Side-chain swaps in a nanobody directed at peptidoglycan-associated lipoprotein

The target is peptidoglycan-associated lipoprotein from Betaproteobacteria: MSTTSRFAIIAALAVLAGCHQAAKTPENAGMAPTPSSETVATVTADDLDNPNSPLAKRSVYFDFDNYSVKPEYQSLLQAHADYLRSHPARHVLIQGNTDERGTSEYNLALGERRSQAVMSALETLGVPATQLEAVSLGKEKPVALGHDEDAWAQNRRADLVYR

The starting binder is a 124-residue nanobody: QVQLQESGGGLVQAGESLRLSCAASGGTSSIKTIGWFRQAPGKEREFVASIILVVDVRYAMDFVKGRFTISRDNSKNTLYLQMNSLKPEDTAVYYCAAGLRYRLLSSADGQDYWGQGTQVTVSS

Here is the predicted structure of the unmutated complex.
């Protein structure tokens, strides 16, 4: 059917050469003989628990007062979509968040638009709506408490929370 | 079906407090949000505060922050609204509302179940 370019994307998990690059860890040098790292990873079997997997990234960030999913998150969302399609029992709660500026009512609506935008992107990538739920937390659950751009940028996000 | 019944309304003077209760019964396990709206005479219902149950997050409008506190008692399936420092402009019918979805939390149209309302009158 549609060519399973999606398998190429799973092979793009193997392209976790970025993983190789970021986790260019010493084990690469000494591990060849051993399957120990690989064996441990295979034993757990679930990429959600693998810190080197693209699935370890669980957040999409937004510009100020914006709810458009930036193109740079396309591959992240594709990785999560591929995982969700291959694990139909998994569900994701998408939590939309804002920084502190503006009213509570305004930020509730903005968080809803952010979480809905991410949900729609995953649906476009083939995830059934039954695996997804979107909620807005507005400004009530900041991950950073400062009153500057460094804190605000961390709070302008939608989080993928697996259940 | 979910049924919601409010109580605790009444007549009070400005500066005083009231606690509203909402007893929930029926298929309450399907509820995603539960909260309070109010409707002053001649106005549309406006959102006051709600609890987003999946994350246990309380969300409230700015106009009542610091004065109103929303809470619940899971053992009694009861939602509360503690209203302190009441003002004449808080005079309204207060409604308990529950939603089956997490969208449109602050919109009356987003709620699936409503109580009958309890009158709060704050005299100056």
């Amino acid at each position: 059917m549609s060519t399973t370019s999606r398998f190429a994307i799973i092979a793009a998990l193997a392209v976790l050469a970025g993983c190789h690059q970021a986790a260019k860890t010493p084990e690469n040098a000494g591990m060849a003989p051993t399957p120990s790292s690989e064996t441990v990873a295979t034993v757990t079997a679930d990429d959600l628990d693998n810190p080197n997997s693209p699935l370890a990234k669980r957040s999409v960030y937004f510009d100020f007062d914006n709810y458009s999913v930036k193109p740079e998150y396309q591959s992240l969302l594709q990785a999560h979509a591929d995982y969700l399609r291959s694990h139909p029992a998994r569900h994701v709660l998408i939590q939309g968040n804002t920084d502190e500026r503006g009213t509570s009512e305004y930020n509730l609506a903005l968080g809803e638009r952010r979480s809905q935008a991410v949900m729609s992107a995953l649906e476009t990538l083939g995830v059934p709506a039954t695996q997804l739920e979107a909620v807005s937390l507005g400004k009530e659950k900041p991950v950073a408490l400062g009153h500057d751009e460094d804190a605000w940028a961390q709070n302008r996000r939608a989080d993928l929370v697996y259940r | 079906q979910v049924q919601l019944q409010e109580s605790g309304g009444g007549l009070v003077q400005a500066g005083e407090s009231l606690r509203l209760s909402c007893a929930a019964s029926g298929g309450t396990s399907s509820i995603k949000t539960i909260g309070w709206f109010r409707q002053a005479p001649g106005k549309e219902r406006e959102f006051v505060a709600s609890i987003i149950l999946v994350v246990d997050v309380r969300y409230a409008m700015d106009f009542v922050k610091g004065r109103f506190t929303i809470s619940r008692d899971n053992s009694k399936n009861t939602l509360y609204l503690q209203m302190n420092s009441l003002k004449p402009e808080d005079t309204a019918v207060y409604y308990c509302a529950a939603g089956l979805r997490y969208r449109l939390l602050s919109s009356a149209d987003g709620q699936d179940y409503w109580g009958q309302g309890t009158q709060v009158t704050v005299s100056s």

The site spans helical target residues (S104, E105, L108, E112), a strand surface (L93, E133, V135) and a loop from L137 to K141. Binder K32 and K65 form salt bridges with target E133 and E140 respectively, and binder D62 hydrogen-bonds to target S104. Numbering is sequential along each chain and follows no antibody scheme. All structures, and the binding outcomes judged from them, are computed rather than measured. Each mutant is built on, and compared with, the best design so far, called the baseline.

The first mutant, L104->P, alters a CDR3 leucine whose backbone hydrogen-bonds to target E112. With this swap, the nanobody likely ranks below the baseline as a binder. Proline rests against E112 without the bond, and binder V54 loses contact with target L93. Proline has no amide hydrogen to donate, which probably explains the setback.

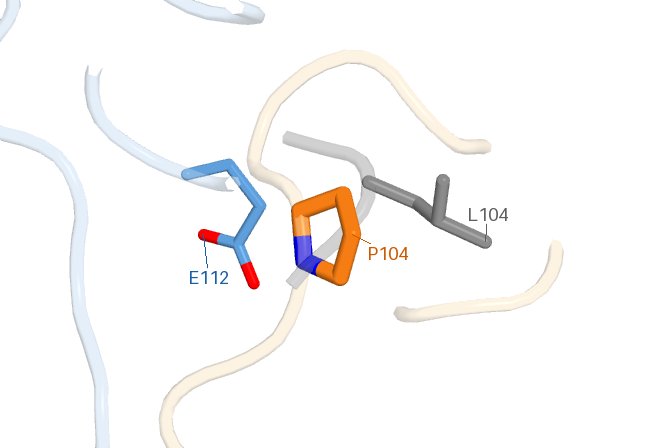
L104->P beside target E112, with the old side chain in gray, the new one in orange and the target in blue. Here and below, any dashes link polar atoms that lie close in one sampled model; some don't hold up in repeat predictions, and the text doesn't count them.

Next door, L105->I changes a leucine lying against target L108. The swap is predicted to give a better binder, and it enters the baseline. Isoleucine keeps the L108 contact, while binder V55 meets target L137 and binder R103 forms a salt bridge with target E112. The benefit may be indirect, with a beta-branched side chain settling the binder differently against the helix.

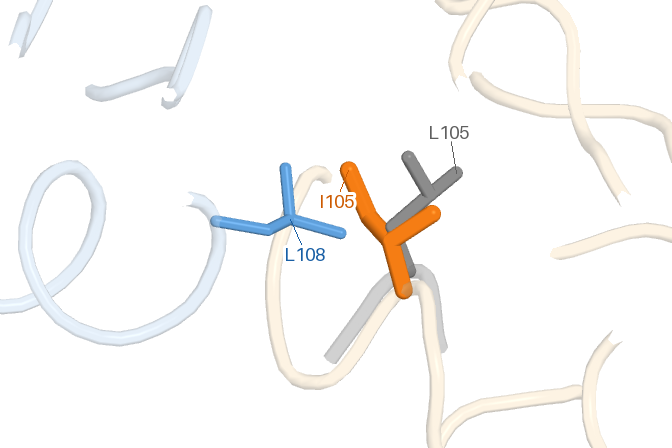
L105->I beside target L108.

In CDR2, Y59->Q replaces a tyrosine that hydrogen-bonds to the backbone of target S104 and L108 and also touches L137, G138 and E140. The modelled association is essentially unaltered, so tyrosine stays. Glutamine touches L108 and bonds to the backbone of L137, suggesting that the ring and its particular hydrogen bonds are dispensable.

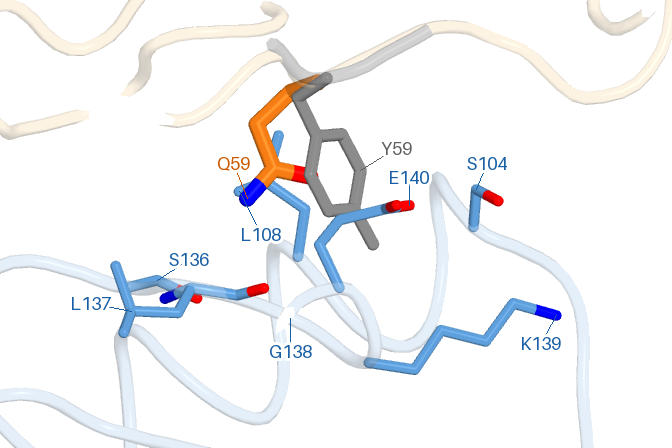
Y59->Q among target S104, L108 and the stretch from S136 to E140.

V57->K/R58->F/S106->T alters a CDR2 valine resting on target E140 and K141, an arginine grazing E140, and a CDR3 serine at the edge of E105 and L108. The combination is predicted to reduce affinity greatly and is dropped. No reliable bound arrangement emerges, so contacts cannot show which swap is responsible.

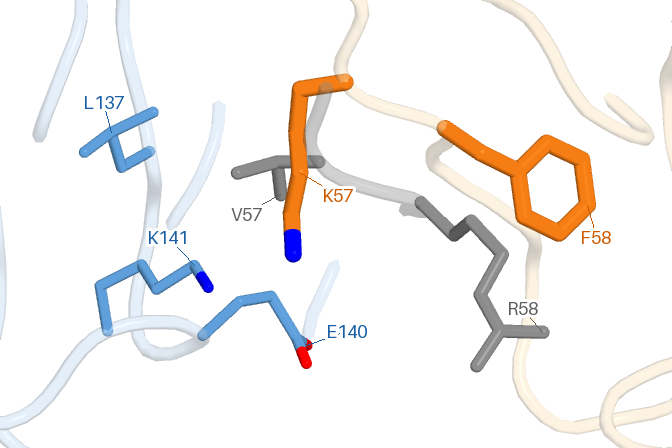
V57->K/R58->F near target L137, E140 and K141.

V57->Y changes only the valine on target E140 and K141. Computed binding weakens sharply, and the baseline stands. Tyrosine keeps both contacts and adds a hydrogen bond to the E140 backbone, but binder V55 parts from target L137. The larger side chain may lever its neighbor off the loop.

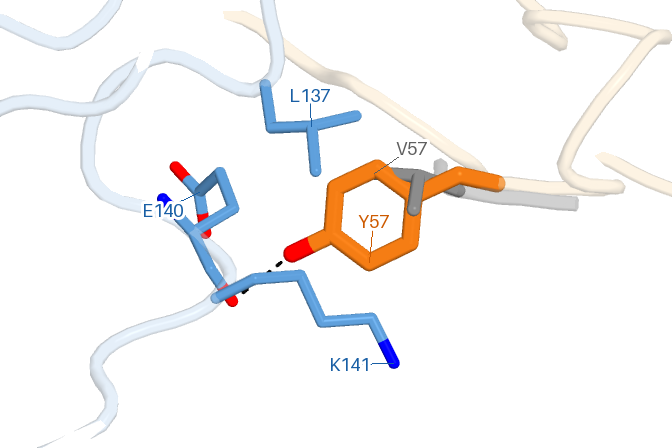
V57->Y near target L137, E140 and K141.

I52->M concerns a CDR2 isoleucine that only brushes target L108, V135 and S136. Predicted affinity falls steeply, and isoleucine is retained. Methionine makes equally faint contact, but binder V54 leaves target L93 and binder Y59 loses its hydrogen bonds to the helix. Isoleucine may therefore matter mainly in shaping CDR2.

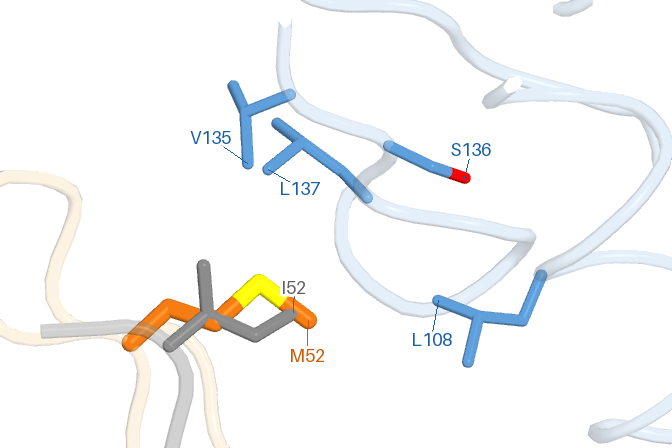
I52->M near target L108, V135, S136 and L137.

Y59->I returns to the tyrosine bridging target S104 and L108 and the loop around E140. This mutant likely ranks above the baseline and replaces it. Isoleucine lies against L108 and E140, and binder S106 now meets target E105, although binder D62 loses its bond to the target S104 backbone. Since glutamine merely matches tyrosine, a compact nonpolar group seems the better partner for target L108.

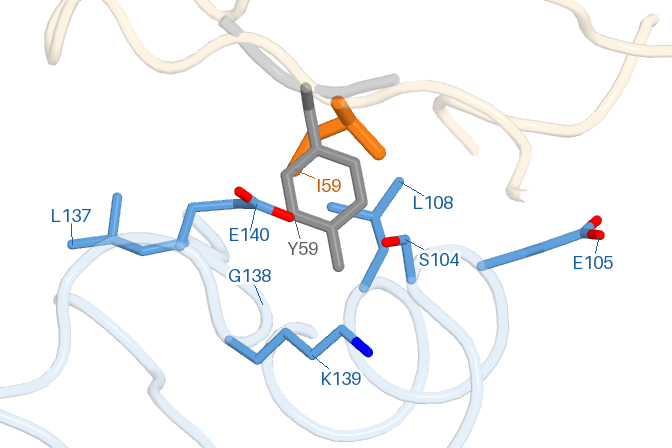
Y59->I among target S104, E105, L108 and the loop from L137 to E140.

V57->K now stands alone, replacing the valine against target E140 and K141. It is predicted to leave a far poorer binder and is discarded. Lysine bonds to the E140 backbone without forming a salt bridge, and binder V55 again loses target L137. The same pattern with both lysine and tyrosine points to size more than charge.

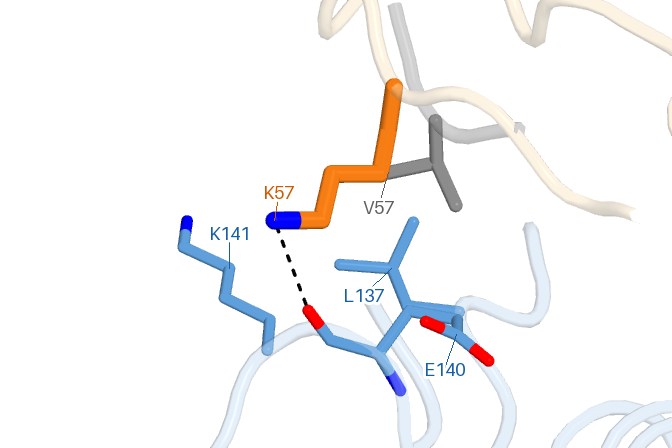
V57->K near target L137, E140 and K141.

L104->A trims the CDR3 leucine whose backbone bonds to target E112. The modelled association hardly changes, and leucine remains. Alanine preserves the bond. Taken with proline, this suggests that the position works through its main chain.

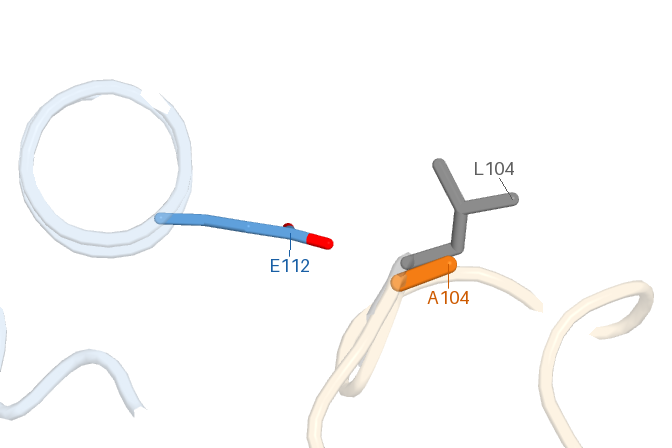
L104->A beside target E112.

S106->F replaces a CDR3 serine that now touches and hydrogen-bonds to target E105. The swap is expected to reduce affinity and is not kept. Phenylalanine lies on target L108 and A109 instead, while binder I105, V55 and V57 lose contact with target L108, L137 and E140 respectively. The ring apparently sacrifices a polar bond and crowds an occupied surface.

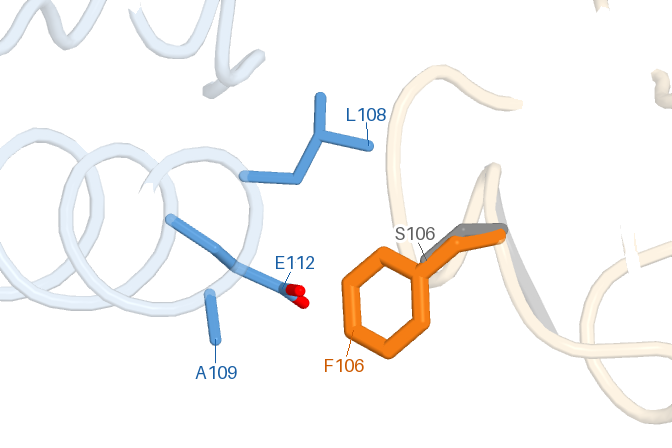
S106->F near target L108, A109 and E112, with the old binder laid onto the new pose.

Y102->W enlarges a CDR3 tyrosine lying across target E133 and V135. Computed binding weakens greatly, so tyrosine stays. Tryptophan additionally reaches target Q116 and A134, while binder S106 no longer rests against target E105. These contacts do not readily explain so large a loss.

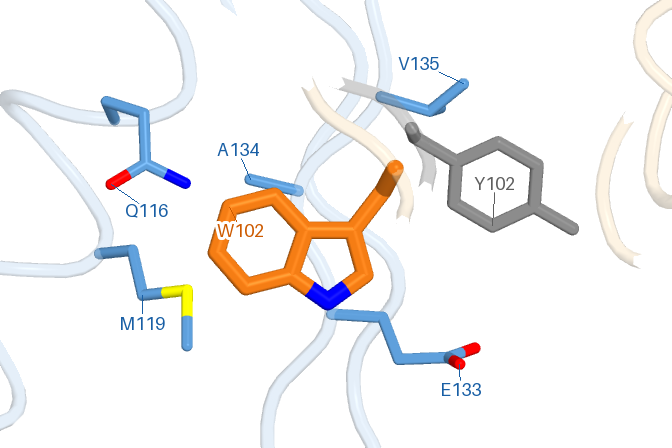
Y102->W among target Q116, M119, E133, A134 and V135.

R58->H alters the CDR2 arginine that grazes target E140. Predicted affinity is roughly preserved, and the baseline is unchanged. Histidine is just as peripheral, and despite small shifts elsewhere, the arginine's charge appears to contribute little.

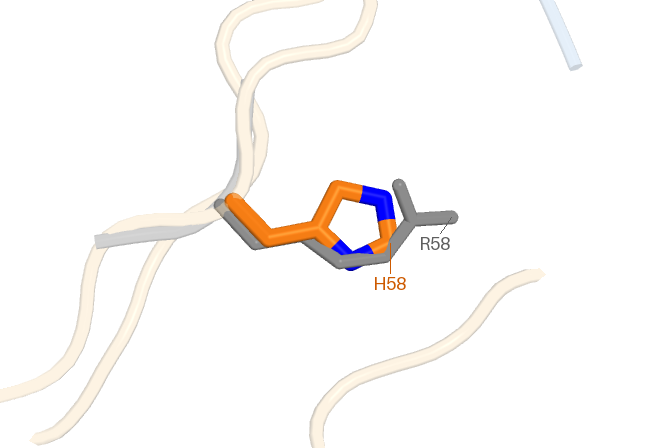
R58->H, with no target residue close enough to be drawn.

V55->Y/V57->Y/Y102->F changes the valine on target L137, the valine on E140 and K141, and the tyrosine on E133 and V135. The mutant likely ranks far below the baseline and is set aside. It cannot be placed on the target with confidence. V57->Y is damaging alone and may suffice as a cause, leaving the other swaps unjudged.

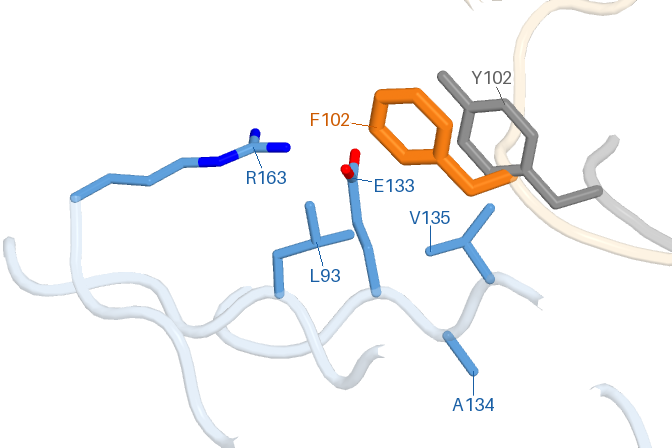
Y102->F near target L93, E133, A134, V135 and R163.

V57->Q/I59->G/Y102->M replaces the valine on target E140 and K141, the isoleucine on L108 and E140, and the tyrosine on E133 and V135. The result is predicted to be a much poorer binder and is not carried forward. Again there is no dependable complex to inspect. Several nonpolar contacts may be lost together, but no single swap can be blamed.

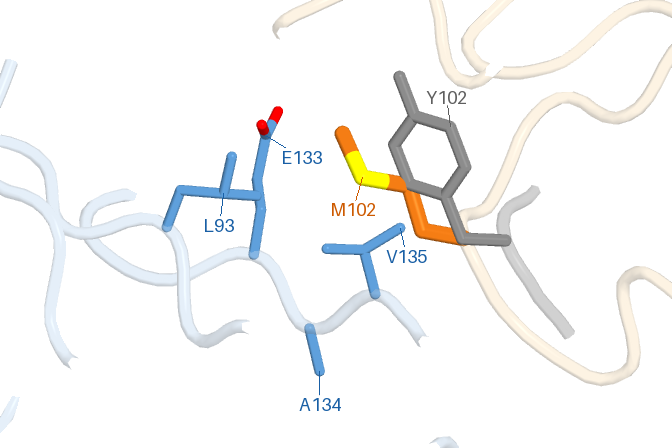
Y102->M near target L93, E133, A134 and V135.

I59->V/L104->G/I105->V shrinks the isoleucine on target L108 and E140, the leucine bonded through its backbone to E112, and the isoleucine on L108. The modelled association strengthens, and this mutant becomes the baseline. Binder V59 adds contact with target S104, and binder G104 and V105 both bond to target E112 through their backbones. Binder F47, V55 and V57 gain target E105, V135 and L137 respectively, while binder R103 no longer rests against E112. Smaller side chains may allow a closer approach, though the credit belongs to the set.

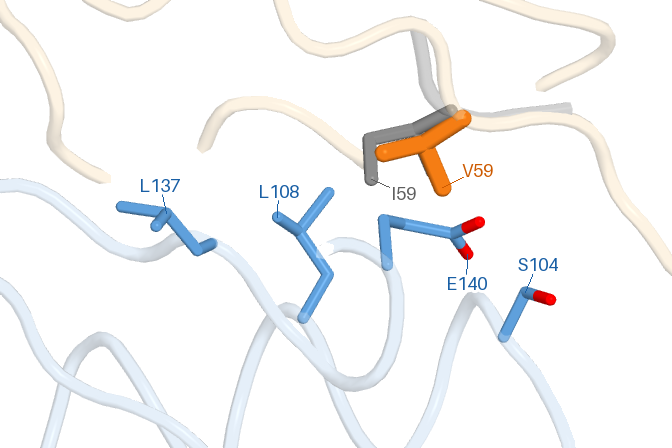
I59->V among target S104, L108, L137 and E140.

The best design overall carries Y59->V/L104->G/L105->V and, with a confidently modelled interface, is predicted to bind far better than the start: QVQLQESGGGLVQAGESLRLSCAASGGTSSIKTIGWFRQAPGKEREFVASIILVVDVRVAMDFVKGRFTISRDNSKNTLYLQMNSLKPEDTAVYYCAAGLRYRGVSSADGQDYWGQGTQVTVSS

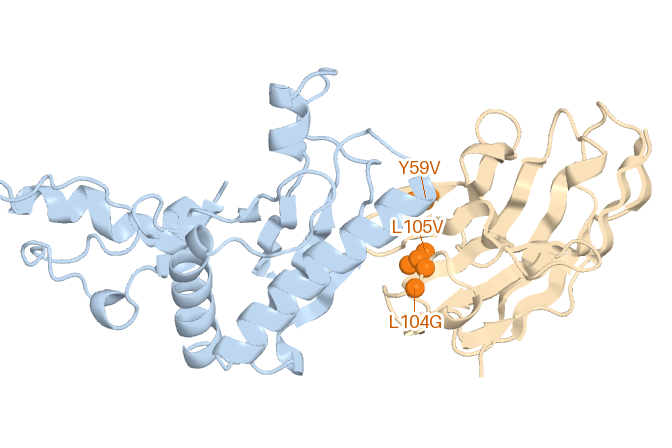
The whole final complex, with the target in pale blue, the binder in pale orange and side chains that differ from the start as orange spheres.

The predictions favor compact, branched nonpolar side chains at binder positions 59 and 105, against target L108, and valines at 55 and 57, along the target loop from L137 to K141. Binder position 104 needs little side chain, provided its backbone can bond to target E112. Binder I52, Y102 and S106 each fare better than the single swap tried in their place, and the polar contacts of binder K32, D62 and K65 remain in the final design, though they are never tested directly. The predictions argue against proline at 104, methionine at 52 and added bulk at 57, 102 or 106, even where the larger residue makes new contacts.